# Reading an antibody interface on a helix-turn-helix protein

The antibody covers a largely helical surface of a helix-turn-helix protein from Pseudomonadota, where hydrophobic side chains lie among charged and polar ones. All structures and binding effects here are computed estimates that only experiments could confirm.

Target: MTPLQYQKKLRLLEARRMIPAQGMKVGSAAYATDYESPSQFSREYARMFGLPPKQDATTGSLALEDDVVKPRG

Starting antibody Fv: VH: EVQLQESGPSLVKPSQTLSLTCSVTGDSMTRHLVSWIRKFPGNKLEYMGYIDDEGSTLYHPSLKSRISITRDTSKNQYYLQLNSVTTEDTATYYCARNSLKYWGQGTSVTVSS VL: DIVLTQSPATLSVTPGDSVSLSCRASQSVSAFLHWYQQKSHESPRLLIKYVMFPASGIPSRFSGSGSGTDFTLSINSVETEDFGMYFCQQSYKPPYTFGGGTKLEIK

A model of the two together, with the target as the first chain:
Amino acid sequence: MTPLQYQKKLRLLEARRMIPAQGMKVGSAAYATDYESPSQFSREYARMFGLPPKQDATTGSLALEDDVVKPRG
Amino acid sequence: EVQLQESGPSLVKPSQTLSLTCSVTGDSMTRHLVSWIRKFPGNKLEYMGYIDDEGSTLYHPSLKSRISITRDTSKNQYYLQLNSVTTEDTATYYCARNSLKYWGQGTSVTVSS
Amino acid sequence: DIVLTQSPATLSVTPGDSVSLSCRASQSVSAFLHWYQQKSHESPRLLIKYVMFPASGIPSRFSGSGSGTDFTLSINSVETEDFGMYFCQQSYKPPYTFGGGTKLEIK
């Protein structure tokens, strides 16, 4: 995984946490994690998590364990 | 170049309402998530809350009963209102955009009788 | 609330020295830990996002490391322009919080 790919992963993971925990809208989560295009954000999110952000939020998949990165390998 | 600038009174009396404006310029994109942060005497920073590009807000729990963050998208302005202030609200107030990448210059507010 | 404890409170150095600033979280914040610089009479400036990724225009002498609860900002060969306050900030769990800061000053 390249450094850029890792940073993108962290941005998407942060956005995923923001949507259910804070009730943040999909477009706002994109802006909060430095995406300027909500549509690009949605595509990259779906590529990584398998579902678009809105669908992911409504299916309850975000109710899974929220431990997205463990600090100890 | 994106610029944010805070404006409002520098002195407010206890029990009054503090009202501040954040003006955003230099970006043709009118949709932002805007946050308010304050720095107390002694260099302690507090994240107060945000308003998103659809008008939804999130507030720090300790402020929730007296804070209001609003916006006027036609003016690209964002407003902070803090009711019933005390001397403990004396701070420098900043607005910041999105992931706190862009910050305003800050405005100093003293709450004193 | 997640408490971020920065140490030391003050770090006195001579330009050219290399230094490390510590930020410890009261519980894991994963990699959602960021660093800001604030010089006298200026606004905070984003230095490092997500532990280790420099913001645009940040000199290469700034680097970050750590994970979970223990994080470090390193400055290799401090320059006179680097003196000021440094804050860590977590975006893992609301309310988002900042550390108490480390003052980097000339010896």

Numbering runs sequentially along each chain, without an antibody numbering scheme. Antibody residues are labelled heavy or light, and unlabelled residues belong to the target. Each design modifies the incumbent, the best design so far.

## Heavy E to D at position 54; light S to G at 30, V to A at 51

Problem: Heavy E54 in CDR-H2 packs against K25 and forms a salt bridge with it, while neither light residue makes steady contact. What does shortening all three do?

Solution: Computed binding goes down, and the starting design stays. Heavy D54 keeps the bridge but loses the packing, and light F32 leaves R17. Reduced packing may contribute.

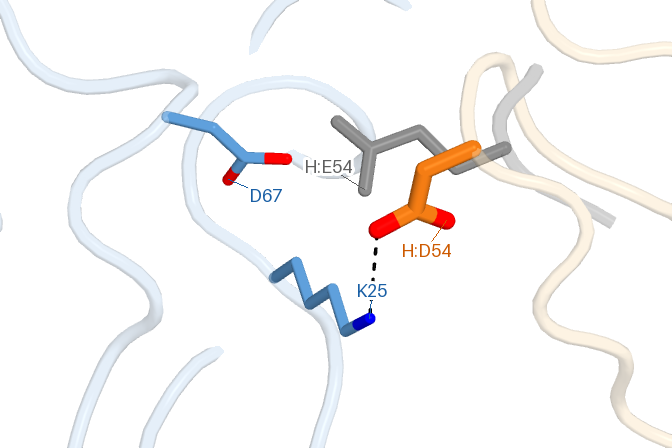
Heavy E to D at position 54 is shown with K25 and D67, with the old side chain gray, the new orange and target residues blue. Throughout, dashed lines are the polar contacts of just the one model drawn; some don't hold up in repeat predictions, and the text doesn't count them.

## Light S to F at position 30, K to S at 93, Y to W at 96

Problem: Light S30 and light K93 lack steady contacts; light Y96 in CDR-L3 packs against and hydrogen-bonds to Q22. How does this trio fare?

Solution: It is expected to enhance affinity and becomes the incumbent. Light F30 reaches L10, light W96 lies against M18 and Q22, and light S93 grazes R17. The larger rings plausibly bury more hydrophobic surface.

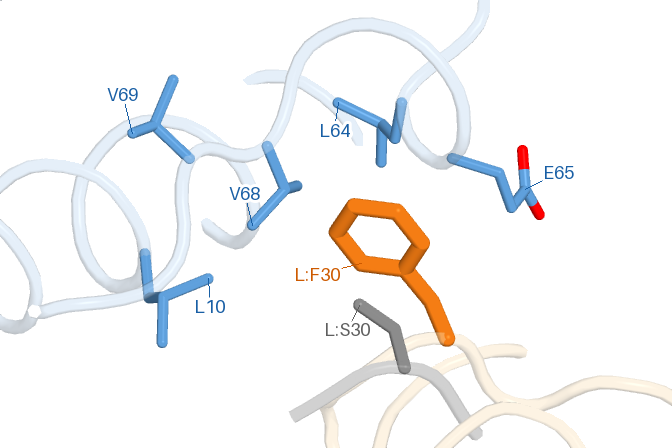
Light S to F at position 30 is shown with L10, L64 and V68.

## Light F to Y at position 30, F to Y at 32, S to K at 91

Problem: In CDR-L1, light F30 touches L10 and light F32 touches L13 and E14; light S91 hydrogen-bonds to E14. What follows from adding hydroxyls and a charge?

Solution: Computed binding goes down sharply. The tyrosines lose L10 and L13, and light K91 bonds to the A32 backbone instead of E14. Hydroxyls may suit this leucine patch poorly.

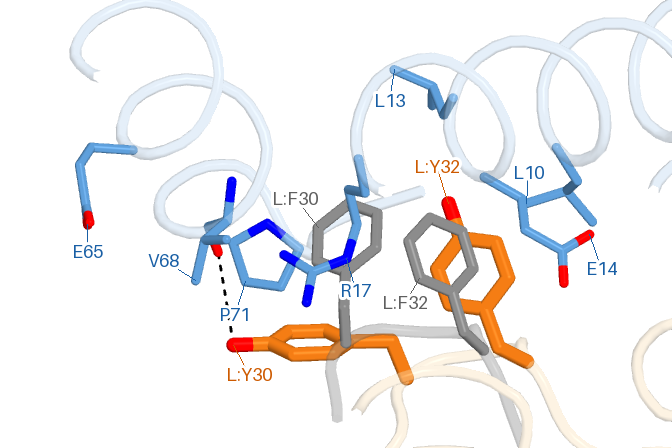
Light F to Y at positions 30 and 32 is shown with L10, L13 and E14.

## Heavy N to A at position 98; light F to G at 30, Y to R at 92

Problem: Heavy N98 in CDR-H3 rests on Y31, light F30 on L10, and light Y92 on R17, which its backbone also hydrogen-bonds. What happens when they change?

Solution: The design is expected to reduce affinity greatly. Heavy A98 only grazes D34, light G30 makes no steady contact, and light R92 puts positive charge beside R17. Lost packing and repulsion probably combine.

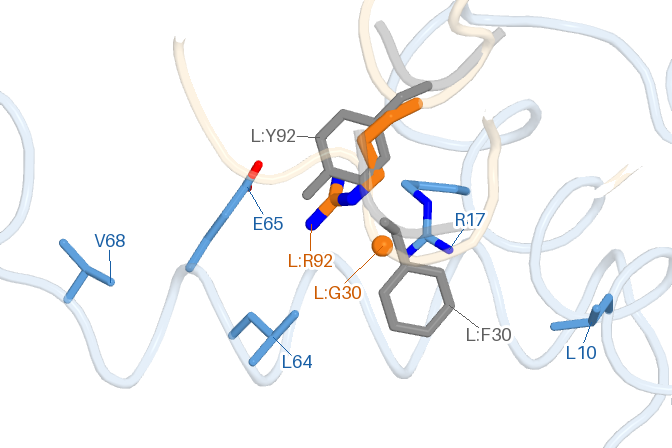
Light Y to R at position 92 and F to G at 30 are shown with R17 and L10.

## Heavy R to Q at position 31; light A to F at 31, Y to V at 50

Problem: Heavy R31 touches Y31, and light A31 touches L10. Light Y50 in CDR-L2 covers L10, R11 and E14, hydrogen-bonding to the last. What does redistributing this bulk do?

Solution: Computed binding goes down steeply, and the antibody cannot be placed reliably. Valine lacks tyrosine's reach and hydroxyl, but the cause remains uncertain.

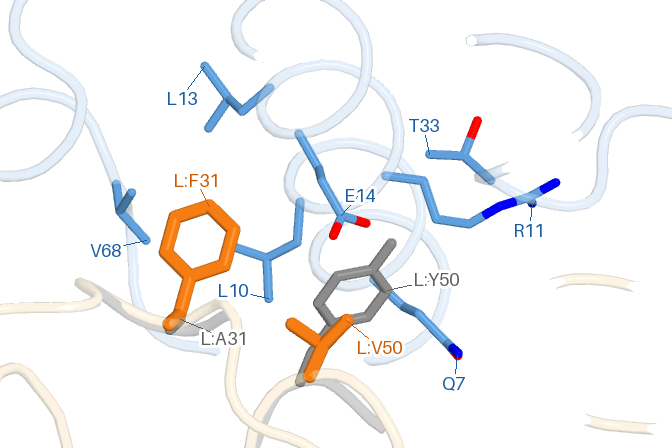
Light Y to V at position 50 and A to F at 31 are overlaid on the earlier pose, with L10, R11 and E14.

## Heavy L to V at position 33, S to L at 99; light Y to T at 92

Problem: Heavy L33 touches S28, heavy S99 hydrogen-bonds to D34, and light Y92 lies against R17. How do branched replacements compare?

Solution: They are expected to reduce affinity. Heavy V33 touches S28 and Y31, heavy L99 trades D34 for A32, and light T92 retains only the backbone bond to R17. These gains apparently fail to offset the losses.

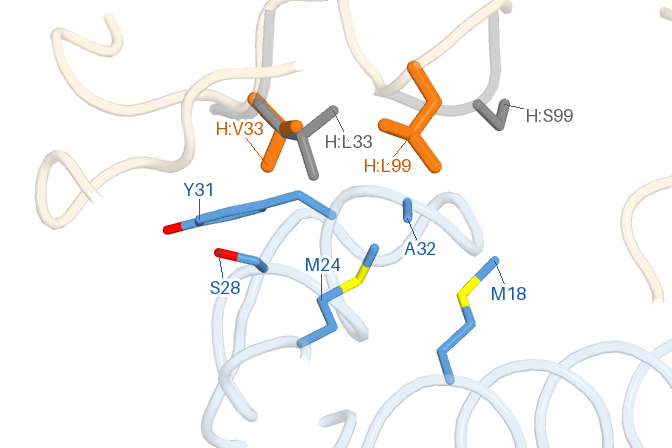
Heavy S to L at position 99 and L to V at 33 are shown with S28, Y31 and A32, the old binder overlaid on the new pose.

## Heavy M to W at position 29, R to S at 31, S to A at 99

Problem: Heavy M29 in CDR-H1 now lacks steady contact, heavy R31 meets Y31, and heavy S99 bonds to D34. Which way does the prediction move?

Solution: Computed binding goes down. Heavy W29 finds no partner, heavy S31 only brushes Y31, and heavy A99 touches T33. Losing the hydroxyl that bonds to D34 may matter.

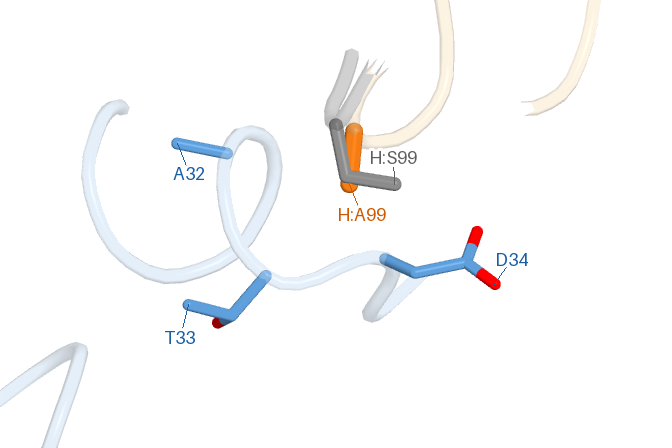
Heavy S to A at position 99 is shown with A32, T33 and D34.

## Heavy H to R at position 32; light A to L at 31, P to L at 94

Problem: Heavy H32 grazes Y31, light A31 touches L10, and light P94 touches Q22. What do longer side chains bring?

Solution: Computed binding goes up, and all three changes carry forward. Each keeps its partner, while light F53 gains L10 and the light S91 backbone bonds to Q22. The leucines may fill the interface more snugly.

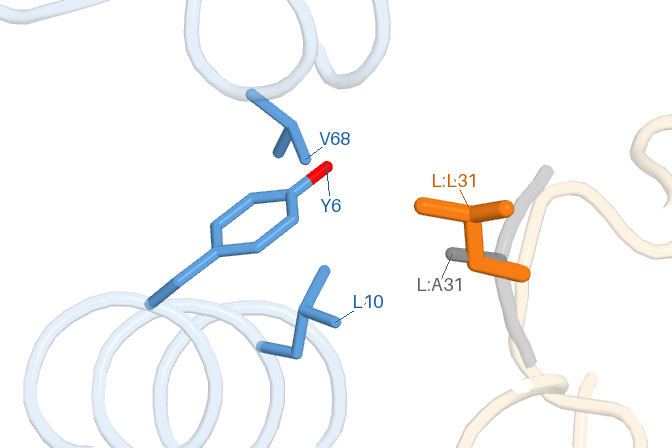
Light A to L at position 31 is shown with Y6, L10 and V68.

## Heavy R to I at position 31, L to G at 58; light F to P at 30

Problem: Heavy R31 meets Y31, heavy L58 brushes Q22, and light F30 now rests on L64, E65 and V68. What comes of smaller residues here?

Solution: The changes are expected to reduce affinity. None of the replacements makes steady contact, which suggests insufficient reach.

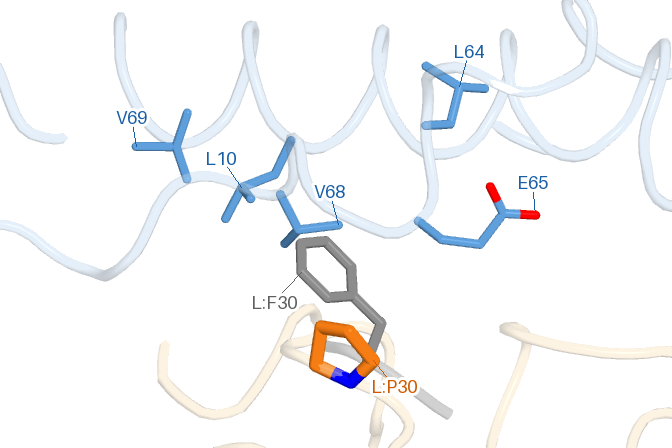
Light F to P at position 30 is shown with L64, E65 and V68.

## Heavy Y to T at position 50, D to Y at 52; light H to K at 34

Problem: Heavy Y50 covers M24, heavy D52 hydrogen-bonds to S28, and light H34 grazes E14. What does relocating the CDR-H2 ring, alongside a new lysine, do?

Solution: Computed binding goes down markedly. Heavy Y52 covers M24 and S28, but heavy T50 and light K34 lack steady partners. Bonds to S28 and K25 are lost, so packing may not replace this polar network.

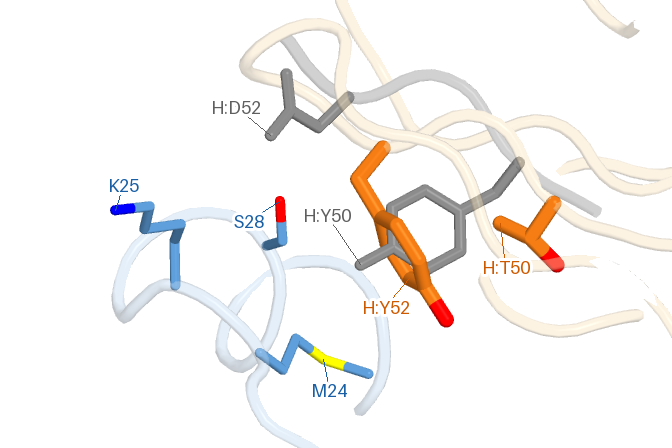
Heavy D to Y at position 52 and Y to T at 50 are shown with M24, K25 and S28.

## Heavy Y to G at position 50, R to Y at 97; light Y to F at 92

Problem: Heavy Y50 touches M24, heavy R97 pairs with E36, and light Y92 bonds to R17 through both side chain and backbone. How do the replacements fare?

Solution: They are expected to reduce affinity substantially. Both heavy positions lose contact, and light F92 keeps its packing and backbone bonds but lacks the hydroxyl bond. Any of these losses could contribute.

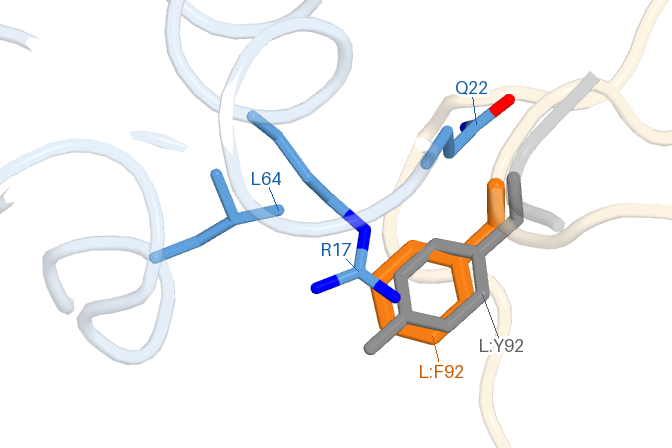
Light Y to F at position 92 is shown with R17 and Q22.

## Light F to V at position 30, L to M at 31, M to Y at 52

Problem: Light F30 covers L64, E65 and V68, light L31 touches L10, and light M52 touches Y6. What do different hydrophobic shapes do?

Solution: Computed binding goes down. Light M31 keeps L10, but light V30 merely brushes V69 and light Y52 loses Y6. Shape seems to matter beyond hydrophobicity.

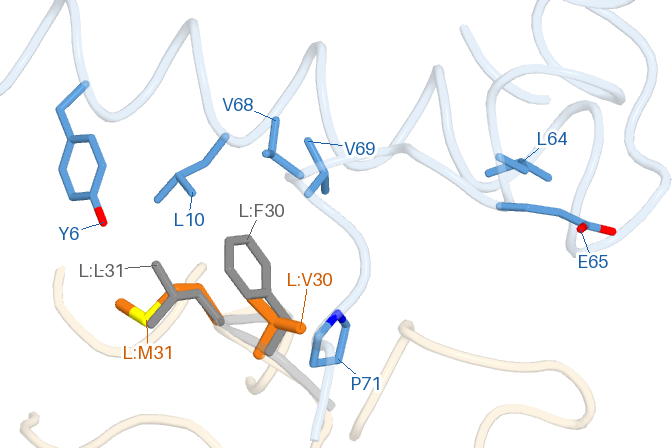
Light F to V at position 30 and L to M at 31 are shown with L10, L64 and V68.

## Heavy L to Y at position 33; light F to G at 30, Y to R at 92

Problem: Heavy L33 touches S28, light F30 covers L64, E65 and V68, and light Y92 engages R17. How does this combination compare?

Solution: A large drop in affinity is expected. Heavy Y33 reaches Y31 and A32, while light G30 barely meets the target. Light R92 pairs with D67 yet still sits beside R17, and heavy S99 loses its bonds to D34. The new contacts apparently cannot compensate.

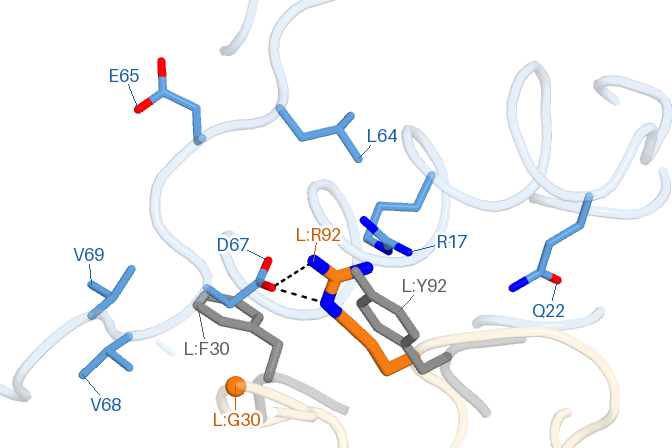
Light Y to R at position 92 and F to G at 30 are shown with R17, D67 and V68.

## Heavy E to D at position 54, S to D at 56, L to Y at 58

Problem: Heavy E54 forms a salt bridge with K25, heavy S56 hydrogen-bonds to it, and heavy L58 grazes Q22. What does remodelling CDR-H2 do?

Solution: Computed binding goes up, making this the incumbent. Heavy D56 rests against K25, heavy D54 brushes G27 and Y31, and heavy Y58 has no steady partner. These contacts hardly explain the gain, though new bonds from heavy D52 to the S28 backbone and heavy S99 to the A32 backbone may help.

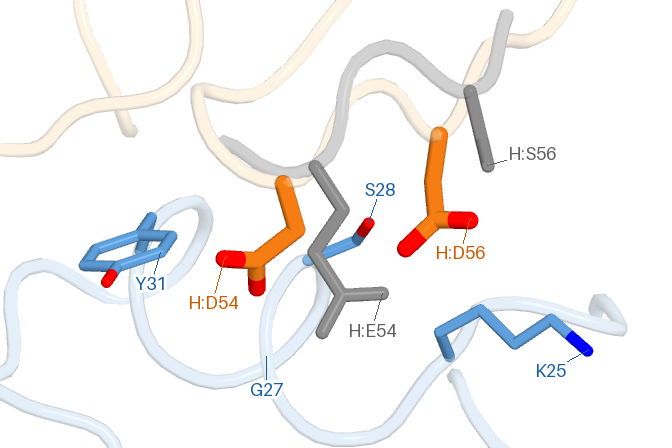
Heavy S to D at position 56 and E to D at 54 are shown with K25, G27 and Y31.

## Heavy S to K at position 99; light F to W at 30, F to L at 32

Problem: Heavy S99 bonds to A32 and D34, light F30 covers L10, L64 and V68, and light F32 meets L13 and E14. What follows from replacing them?

Solution: Computed binding goes down sharply. Heavy K99 swaps its bonds for a salt bridge with E14, light W30 shifts toward R17, E65 and V69, and light L32 loses L13. The original arrangement probably fits better.

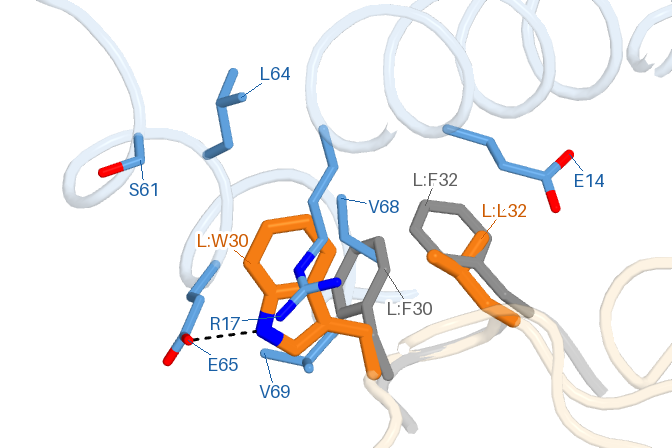
Light F to W at position 30 and F to L at 32 are shown with E14, R17, E65 and V68.

## Light F to Y at position 32, F to E at 53, S to Q at 93

Problem: Light F32 meets L13 and E14, light F53 covers P3, Y6 and Q7, and light S93 grazes R17 and Q22. What does added polarity do?

Solution: It is expected to reduce affinity greatly, and no trustworthy pose emerges. A charge replacing the ring against P3 and Y6 is one possible cause.

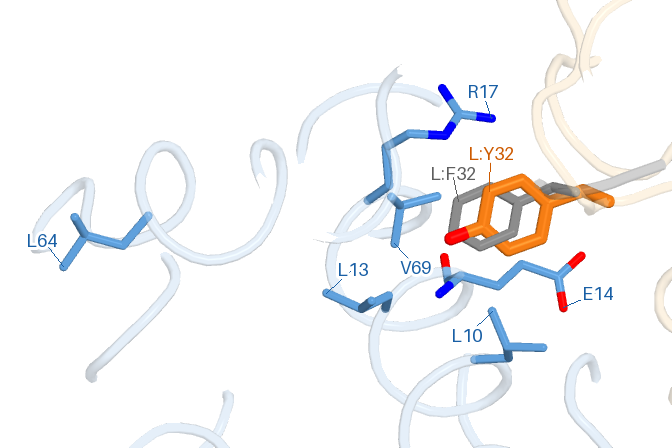
Light F to Y at position 32 is shown with L13, E14 and R17.

## Heavy R to V at position 31, R to W at 32; light Y to S at 92

Problem: Heavy R31 packs against and bonds to Y31, heavy R32 brushes it, and light Y92 lies along R17. How do these changes fare?

Solution: Computed binding goes down considerably. Heavy V31 only grazes Y31, and heavy W32 lacks steady contact. Light S92 keeps the hydrogen bonds but loses the packing, suggesting that the ring matters too.

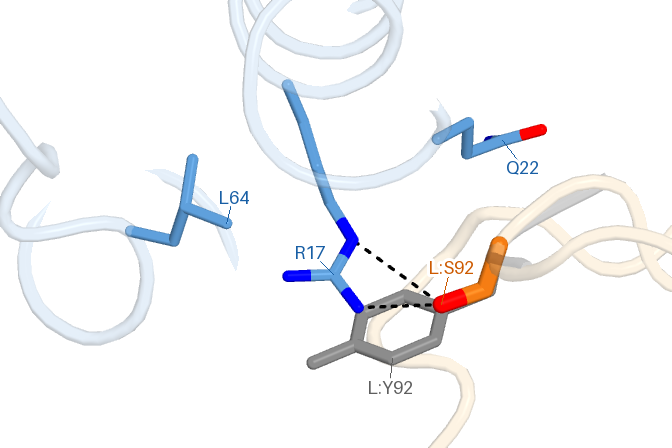
Light Y to S at position 92 is shown with R17 and Q22.

## What this target wants

The best design is the incumbent with the remodelled CDR-H2. It carries heavy R32, D54, D56 and Y58, and light F30, L31, S93, L94 and W96. Its modelled interface is confident, and its computed binding far exceeds that of the start.

Final antibody Fv: VH: EVQLQESGPSLVKPSQTLSLTCSVTGDSMTRRLVSWIRKFPGNKLEYMGYIDDDGDTYYHPSLKSRISITRDTSKNQYYLQLNSVTTEDTATYYCARNSLKYWGQGTSVTVSS VL: DIVLTQSPATLSVTPGDSVSLSCRASQSVFLFLHWYQQKSHESPRLLIKYVMFPASGIPSRFSGSGSGTDFTLSINSVETEDFGMYFCQQSYSLPWTFGGGTKLEIK

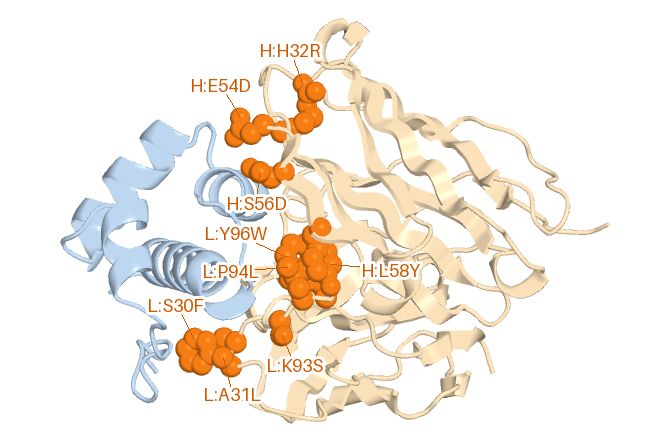
The final complex shows the target in pale blue, the binder in pale orange and side chains that differ from the start as orange spheres.

Changes always come in groups, so individual roles are inferred. The predictions favor hydrophobic cover from the light chain: light F30 and L31 on L10, light F32 on L13, light F53 on P3 and Y6, and light L94 and W96 around M18 and M24. They also favor tyrosines that both pack and hydrogen-bond, with light Y50 at E14 and light Y92 at R17.

On the heavy chain, they favor a long heavy R31 against Y31, an aromatic heavy Y50 over M24, and small polar heavy D52 and S99 bonding to S28 and D34.

They disfavor replacing the light-chain phenylalanines, removing the contacting tyrosines, placing positive charge beside R17, and giving up well-fitted contacts for a new salt bridge.